Design review of a minibinder against a Campylobacterales toxin-antitoxin system protein

The target was a toxin-antitoxin system protein from Campylobacterales: MEEDFDRWNRIKKDTHKKINSVGFKQREIFWLRLGQNIGNEEYGKGNEFQRPVLIVRKLTKDIFVGLPLTSTLKENDYFHQFSYNTKKGLVENSAMILQLKTFDKNRLMTRIGMINKIDFAKINEKISRLFIPSKD

The starting binder, and the initial reference: SNMTKPEELELLLKALKQAKINVKEGVELIRASNSSEEDKKDAEKIVIGMLIGFKQYITRLEEEIKKEQ

Here is the predicted structure of the unmutated complex.
């Protein structure tokens, strides 16, 4: 009985070490944990979904701004449709511009791929229009 | 489009308010991180700048919605 609790603590510690050691770069795409509790982490409580996330801006070695991706393909001022290569082949997603969020790297799981520079620039242009106020 | 201009603006406003909340939560993540205090300060500046942009955009949409009434 006590052994189950100790095993859970070892699994948690090992998982935390792996997540904390994961390097990430801007333009990379990872599977992201949503709603899972890892250790006593409160982020995403109540959500159990996984979702691809695009790394938009690295803020620190541990914190980044990301955009969740959807397989529901849309292209407009608030969605950018693009393709990227994965181990399983070419995947098409739309970045959900208005779902921009700051994440802890502990939520990152498997690296999926990388967006090309042209599509990344287009995404950043759409983001900038939302965050940079007009002078006039 | 099946929606009227005011309905489209209201949906965008709701989405922007949620986006601002999501980004604002990043301040707490940054403060709790193991980064240096200098790195935390720099990261918070970036997030605060984004929040200012959201506030300004939201204000413009609220004014536009008011004009459409």
């Amino acid at each position: 009985m006590e052994e189950d609790f100790d095993r859970w603590n070892r699994i948690k510690k090992d998982t935390h070490k792996k997540i904390n050691s994961v390097g990430f770069k801007q333009r990379e795409i990872f599977w992201l944990r949503l709603g899972q509790n890892i250790g006593n982490e409160e982020y995403g409580k109540g959500n159990e979904f996984q979702r691809p996330v695009l790394i938009v801006r690295k803020l620190t070695k541990d914190i980044f701004v990301g955009l969740p991706l959807t397989s529901t393909l849309k292209e407009n001022d608030y969605f950018h449709q693009f393709s990227y290569n994965t181990k399983k082949g070419l995947v098409e997603n739309s970045a959900m511009i208005l779902q921009l969020k700051t994440f802890d790297k502990n939520r990152l799981m498997t690296r999926i791929g990388m967006i090309n520079k042209i599509d990344f620039a287009k995404i950043n242009e759409k983001i900038s229009r939302l965050f940079i106020p007009s002078k006039d | 489009s099946n929606m009227t201009k005011p309905e489209e603006l209201e949906l965008l406003l709701k989405a922007l308010k949620q986006a601002k909340i999501n980004v604002k939560e990043g301040v707490e993540l940054i403060r709790a991180s193991n980064s240096s205090e200098e790195d935390k300060k720099d990261a918070e500046k970036i997030v605060i700048g984004m929040l200012i942009g959201f506030k300004q955009y939201i204000t413009r949409l609220e004014e536009e919605i008011k004009k459409e009434q």

All structures and binding outcomes here were predicted by computer, and none was measured.

In round 1, the complex was predicted to be about as stable with E25D as without it. Glu25, on binder helix 1, had formed a salt bridge with target Lys101, whereas the shorter Asp25 found no lasting partner. The bridge apparently contributed little, and the reference was unchanged.

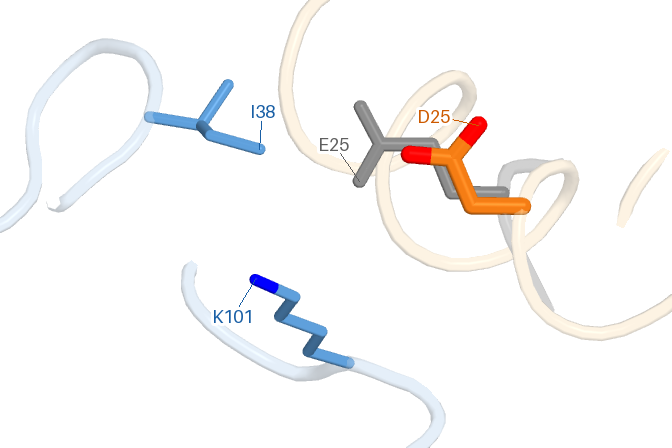
E25D with target Ile38 and Lys101, showing the old side chain in gray, the new one in orange and target residues in blue. Each close-up shows one of several predicted models, with close polar atoms joined by dashes; the text follows the consensus of the predictions, so the two can differ.

In round 2, L12F left the modelled binder no more or less sticky toward the target. Leu12 on helix 1 had rested against target Tyr78. Phe12 also reached target Leu98, but binder Leu16 lost its contact there, so gain and loss may have cancelled. Leucine stayed.

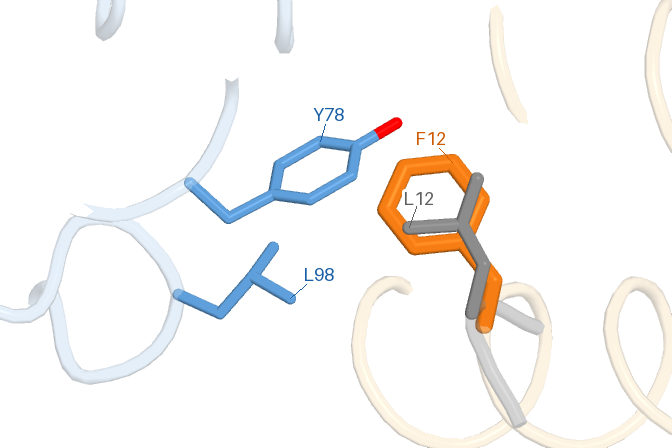
L12F with target Tyr78 and Leu98.

The prediction in round 3 was that G53W weakened binding. Gly53 on helix 2 had only grazed target Leu130 and Phe131, and the tryptophan could not be placed reliably. A large ring may not have fitted there, though no contacts established this. Glycine was retained.

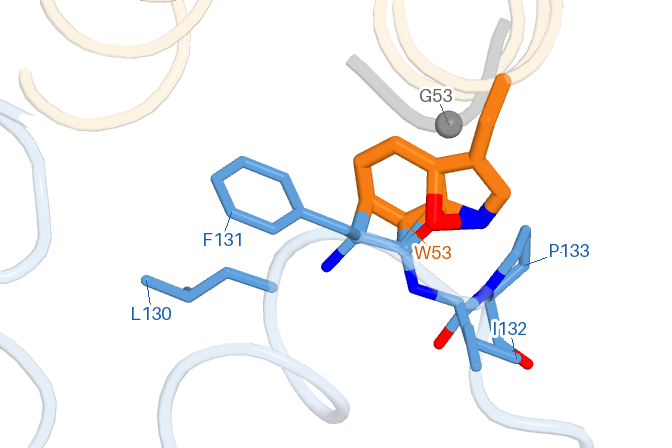
G53W with target Leu130, Phe131, Ile132 and Pro133.

Round 4's Y57W was computed to be affinity-neutral. Tyr57 on helix 2 had lain against target Leu130, while Trp57 lay against target Pro133. One nonpolar contact seemed to substitute for the other, and tyrosine stayed.

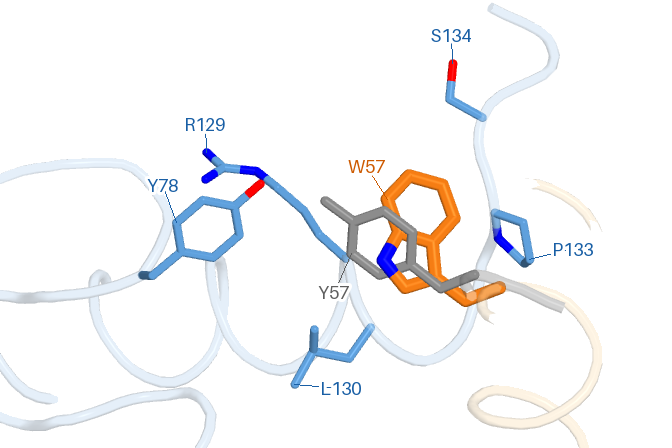
Y57W with target Arg129, Leu130 and Pro133.

The M50Y variant, built from the reference in round 5, was predicted to be the stronger binder. Like Met50, Tyr50 on helix 2 met target Val65, Leu100 and Phe131. The rigid phenol side chain may have fitted this hydrophobic patch better than flexible methionine. The gain came despite binder Glu25 losing its salt bridge and binder Ser33 leaving target Ile63. M50Y was carried forward.

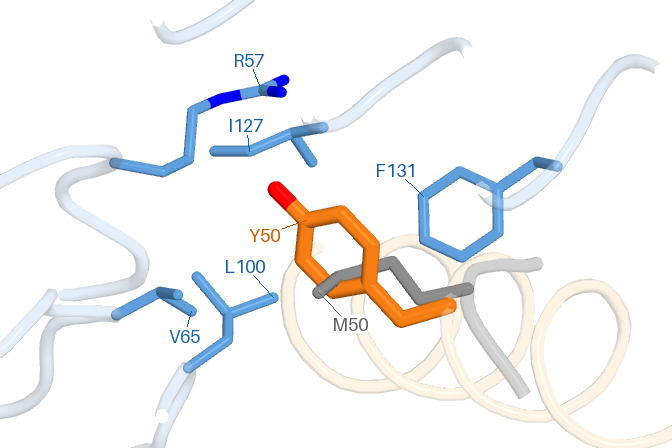
M50Y with target Val65, Leu100 and Phe131.

Owing to V23F in round 6, the modelled complex strengthened. Val23 on helix 1 had reached only target Leu100, and Phe23 added target Val65, Lys101 and Thr102. Binder Tyr50 gave up target Val65 and binder Leu29 gave up target Thr102, but the larger ring plausibly buried more surface overall. This variant became the reference.

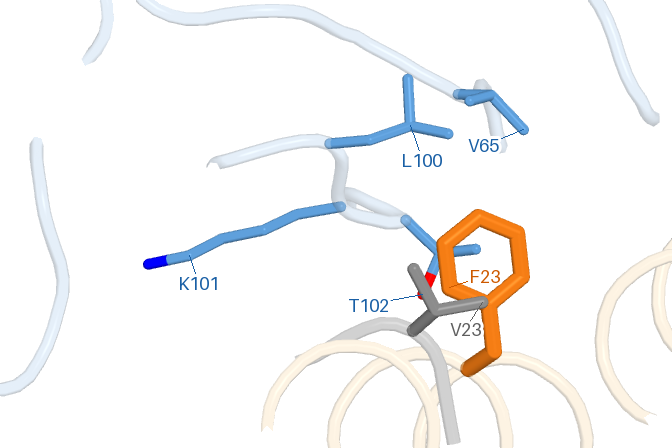
V23F with target Val65, Leu100, Lys101 and Thr102.

In round 7, A19W rendered the binder less sticky in the prediction. Ala19 on helix 1 had just brushed target Leu100 and Phe131. Trp19 pressed against both, as well as target Ile97 and Leu98, and hydrogen-bonded to the Leu98 backbone. These added contacts did not explain the loss, although crowding one turn from binder Phe23 was possible. The replacement was dropped.

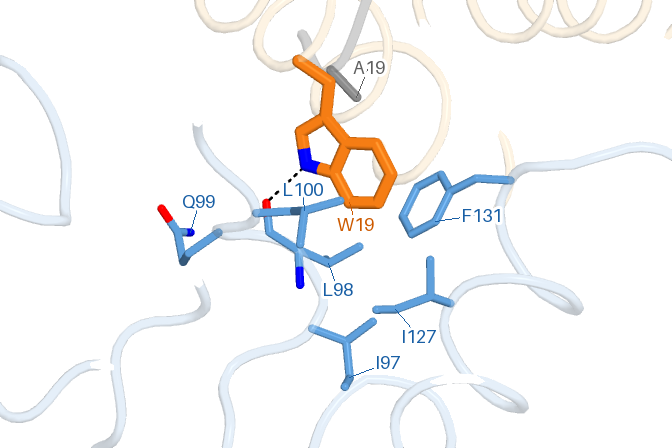
A19W with target Ile97, Leu98, Leu100 and Phe131.

Round 8 predicted that N2Y left binding essentially unchanged. Neither asparagine nor tyrosine in this loop at the binder's N terminus made a persistent contact, so the ring presumably had no target surface to cover. Asn2 remained.

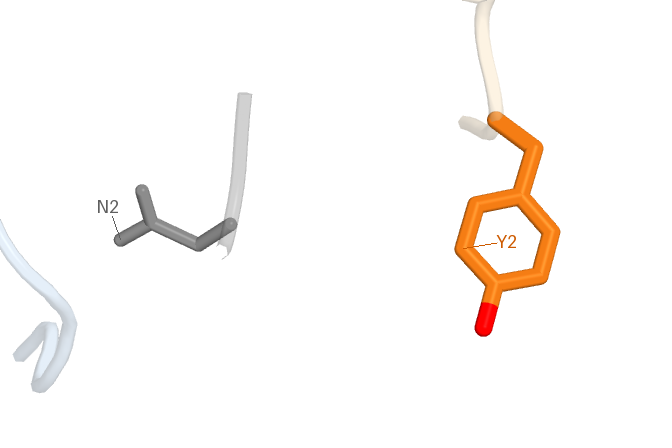
N2Y, with the old binder laid onto the new pose and no target residue near enough to draw.

Q56S, in round 9, was an affinity-neutral replacement in the model. Gln56 on helix 2 had leaned on target Pro133, and the shorter serine lost that contact, which suggested it was dispensable. The reference kept glutamine.

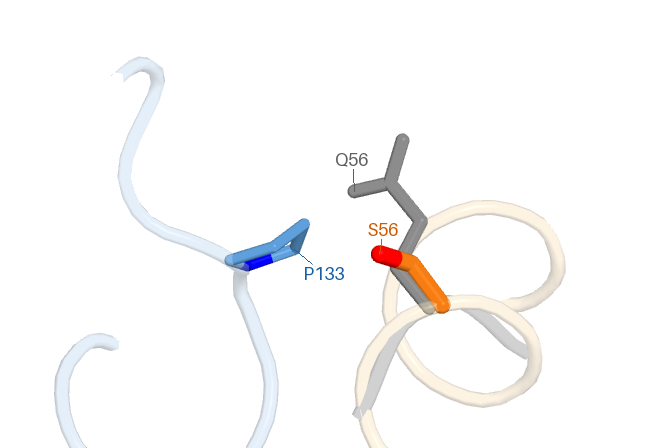
Q56S with target Pro133, the old binder laid onto the new pose.

Built from the reference in round 10, the Y57V variant was the weaker predicted binder. Binder Tyr57 had covered target Leu130 and Phe131 and hydrogen-bonded to the backbone of target Arg129. Valine merely skimmed target Leu130, Phe131 and Ile132. It was probably too short to do the ring's work, and was not kept.

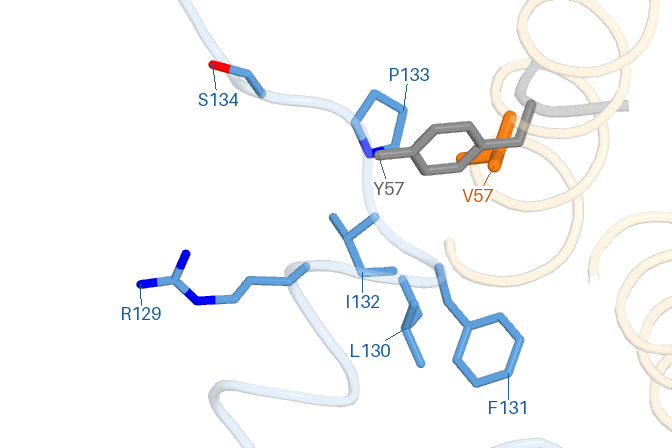
Y57V with target Arg129, Leu130, Phe131 and Ile132.

With F54L in round 11, the predicted complex strengthened greatly. Leu54 on helix 2 kept the contact that Phe54 had made with target Phe131 and gained a backbone-to-backbone hydrogen bond with target Leu130. On helix 1, binder Glu8 now packed against and hydrogen-bonded to target Tyr78, although it also approached the like-charged target Asp77. Binder Phe23 lost target Lys101 and Thr102. Such scattered changes suggested that the smaller side chain let the whole binder settle differently. F54L joined the reference.

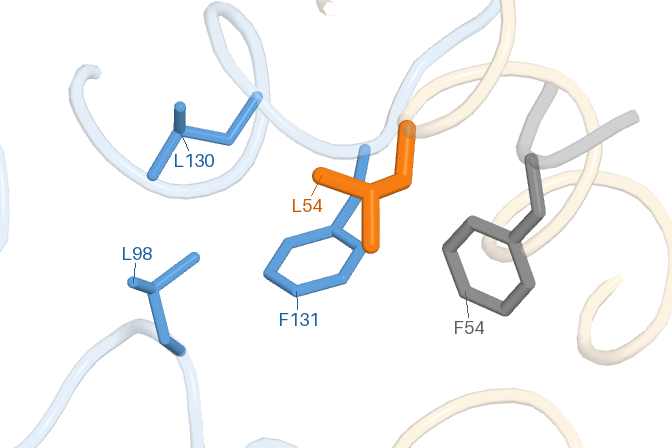
F54L with target Leu98, Leu130 and Phe131.

In round 12, E25K made no real difference to the binder's computed stickiness. Binder Glu25 had regained its salt bridge to target Lys101 in the reference, while Lys25 sat near the positive target Arg107. Tolerance of a charge reversal again implied that the bridge mattered little. Glutamate stayed.

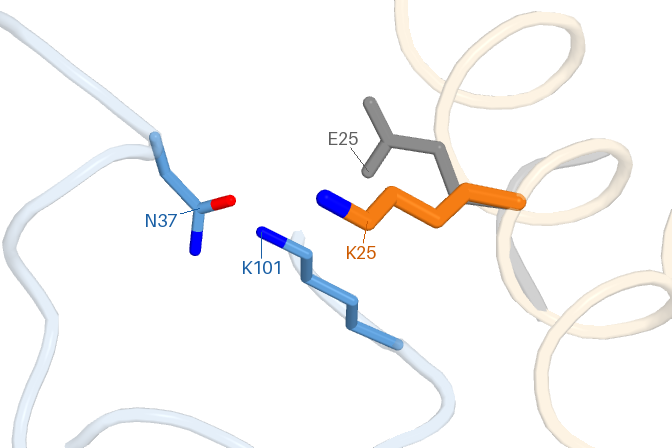
E25K with target Asn37 and Lys101.

The expectation from round 13 was that Q56E left binding as it was. Both binder side chains touched target Pro133 and hydrogen-bonded to the backbone of target Ser134. Their similar shapes evidently served equally well despite the added charge, and the replacement was not adopted.

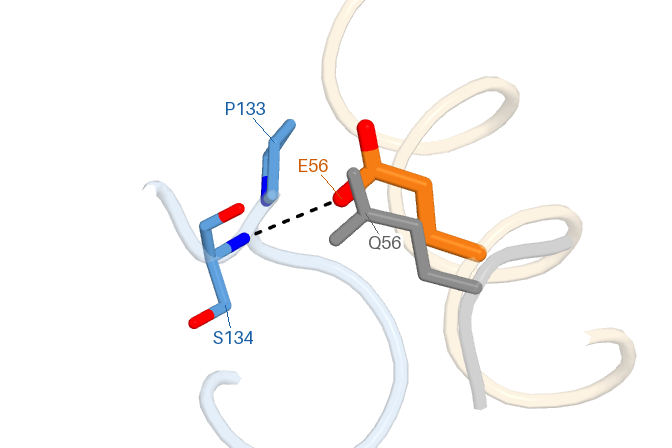
Q56E with target Pro133 and Ser134.

In round 14, R60N was neutral for predicted affinity. Arg60 on helix 2 had scarcely reached target Ser134, and Asn60 had no stable partner. Binder Ile52 and Gln56 also lost target Pro133, and Gln56 lost its hydrogen bond, so this edge of the interface seemed to bear little load. Arginine was retained.

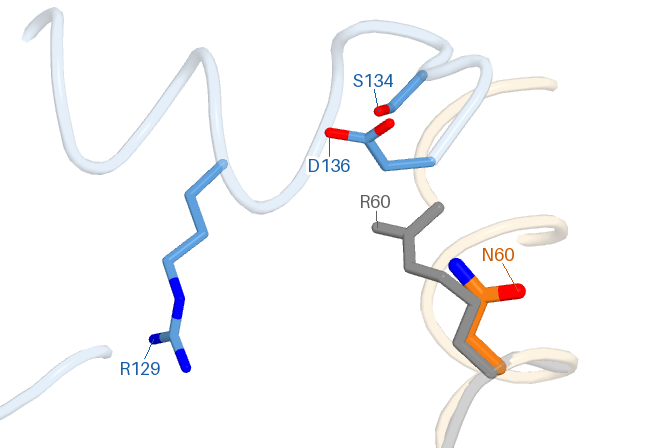
R60N with target Arg129, Ser134 and Asp136.

The Y50F variant of round 15 was modelled as a weaker binder than the reference. Binder Tyr50 had contacted target Val65, Leu100, Phe131 and Ile132, but Phe50 held only Leu100 and Phe131. Binder Glu8 lost target Tyr78, and new contacts from binder Leu29 to target Ile63, Thr102 and Asp104 did not compensate. Since tyrosine outperformed both methionine and phenylalanine, its hydroxyl probably helped the fit, though no hydrogen bond from it was seen. Tyrosine stayed.

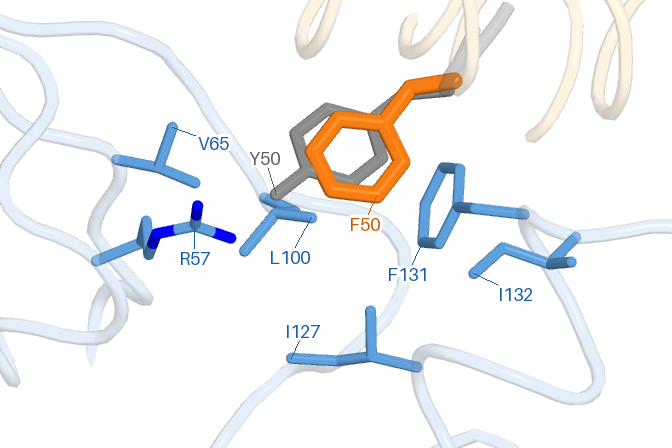
Y50F with target Val65, Leu100, Phe131 and Ile132.

After L29H in round 16, the computed complex held together much as before. Leu29 on helix 1 had rested on target Phe103, while His29 met target Ile63 and Asp104 and hydrogen-bonded to the latter. Binder Ile30 gained target Ile63, and binder Glu25 lost its salt bridge. The exchange appeared even, and leucine remained.

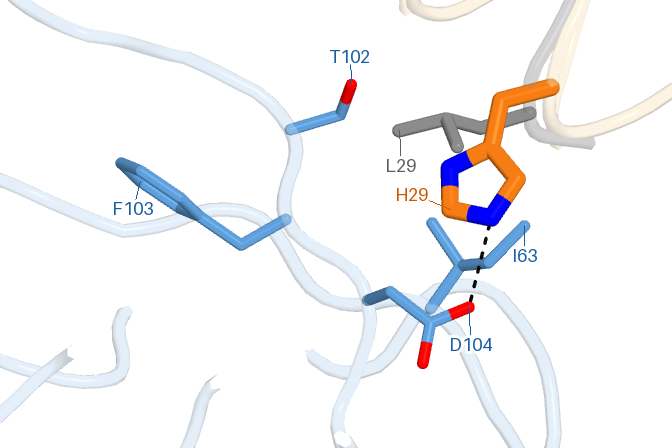
L29H with target Ile63, Thr102, Phe103 and Asp104.

In round 17, Y57Q was predicted to make the binder less sticky. Binder Tyr57 had packed against target Arg129 and Leu130, whereas Gln57 hydrogen-bonded to their backbones. As with Y50F, binder Glu8 lost target Tyr78 while binder Leu29 gained contacts. With tryptophan tolerated and both valine and glutamine disfavored, the position seemed to need a broad aromatic face. The replacement was dropped.

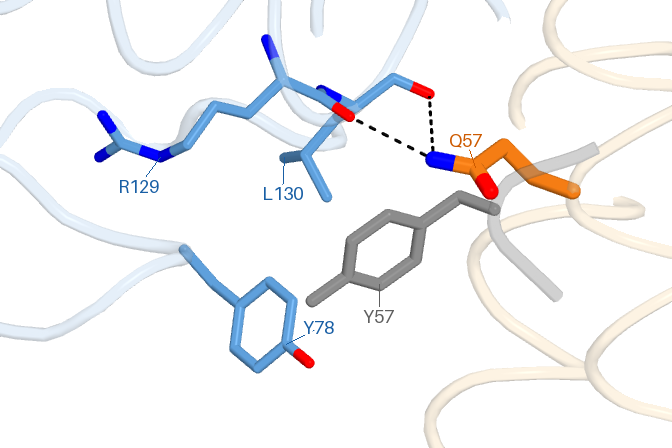
Y57Q with target Tyr78, Arg129 and Leu130.

The best design carried V23F, M50Y and F54L, and was predicted to bind far better than the start: SNMTKPEELELLLKALKQAKINFKEGVELIRASNSSEEDKKDAEKIVIGYLIGLKQYITRLEEEIKKEQ

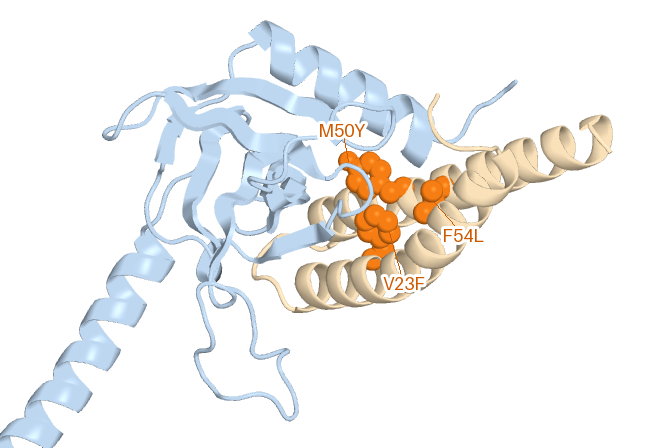
The final complex, with the target pale blue, the binder pale orange and the side chains that differ from the start as orange spheres.

The predictions favored a binder that closely covered the target's hydrophobic surface at Val65, Leu100, Leu130 and Phe131. Binder positions 23, 50, 54 and 57 appeared to carry that interface. The preferred side chains were phenylalanine at 23, tyrosine with its hydroxyl at 50, leucine rather than phenylalanine at 54, and a large aromatic at 57. The contact between binder Glu8 and target Tyr78 accompanied the largest gain and vanished in two weaker variants, but was never tested alone. Binder positions 2, 12, 25, 29, 56 and 60 accepted the replacements tried without benefit. The predictions argued against tryptophan in place of the binder's small Ala19 or Gly53, against removing the hydroxyl at 50, and against trading the ring at 57 for a short aliphatic or an amide side chain.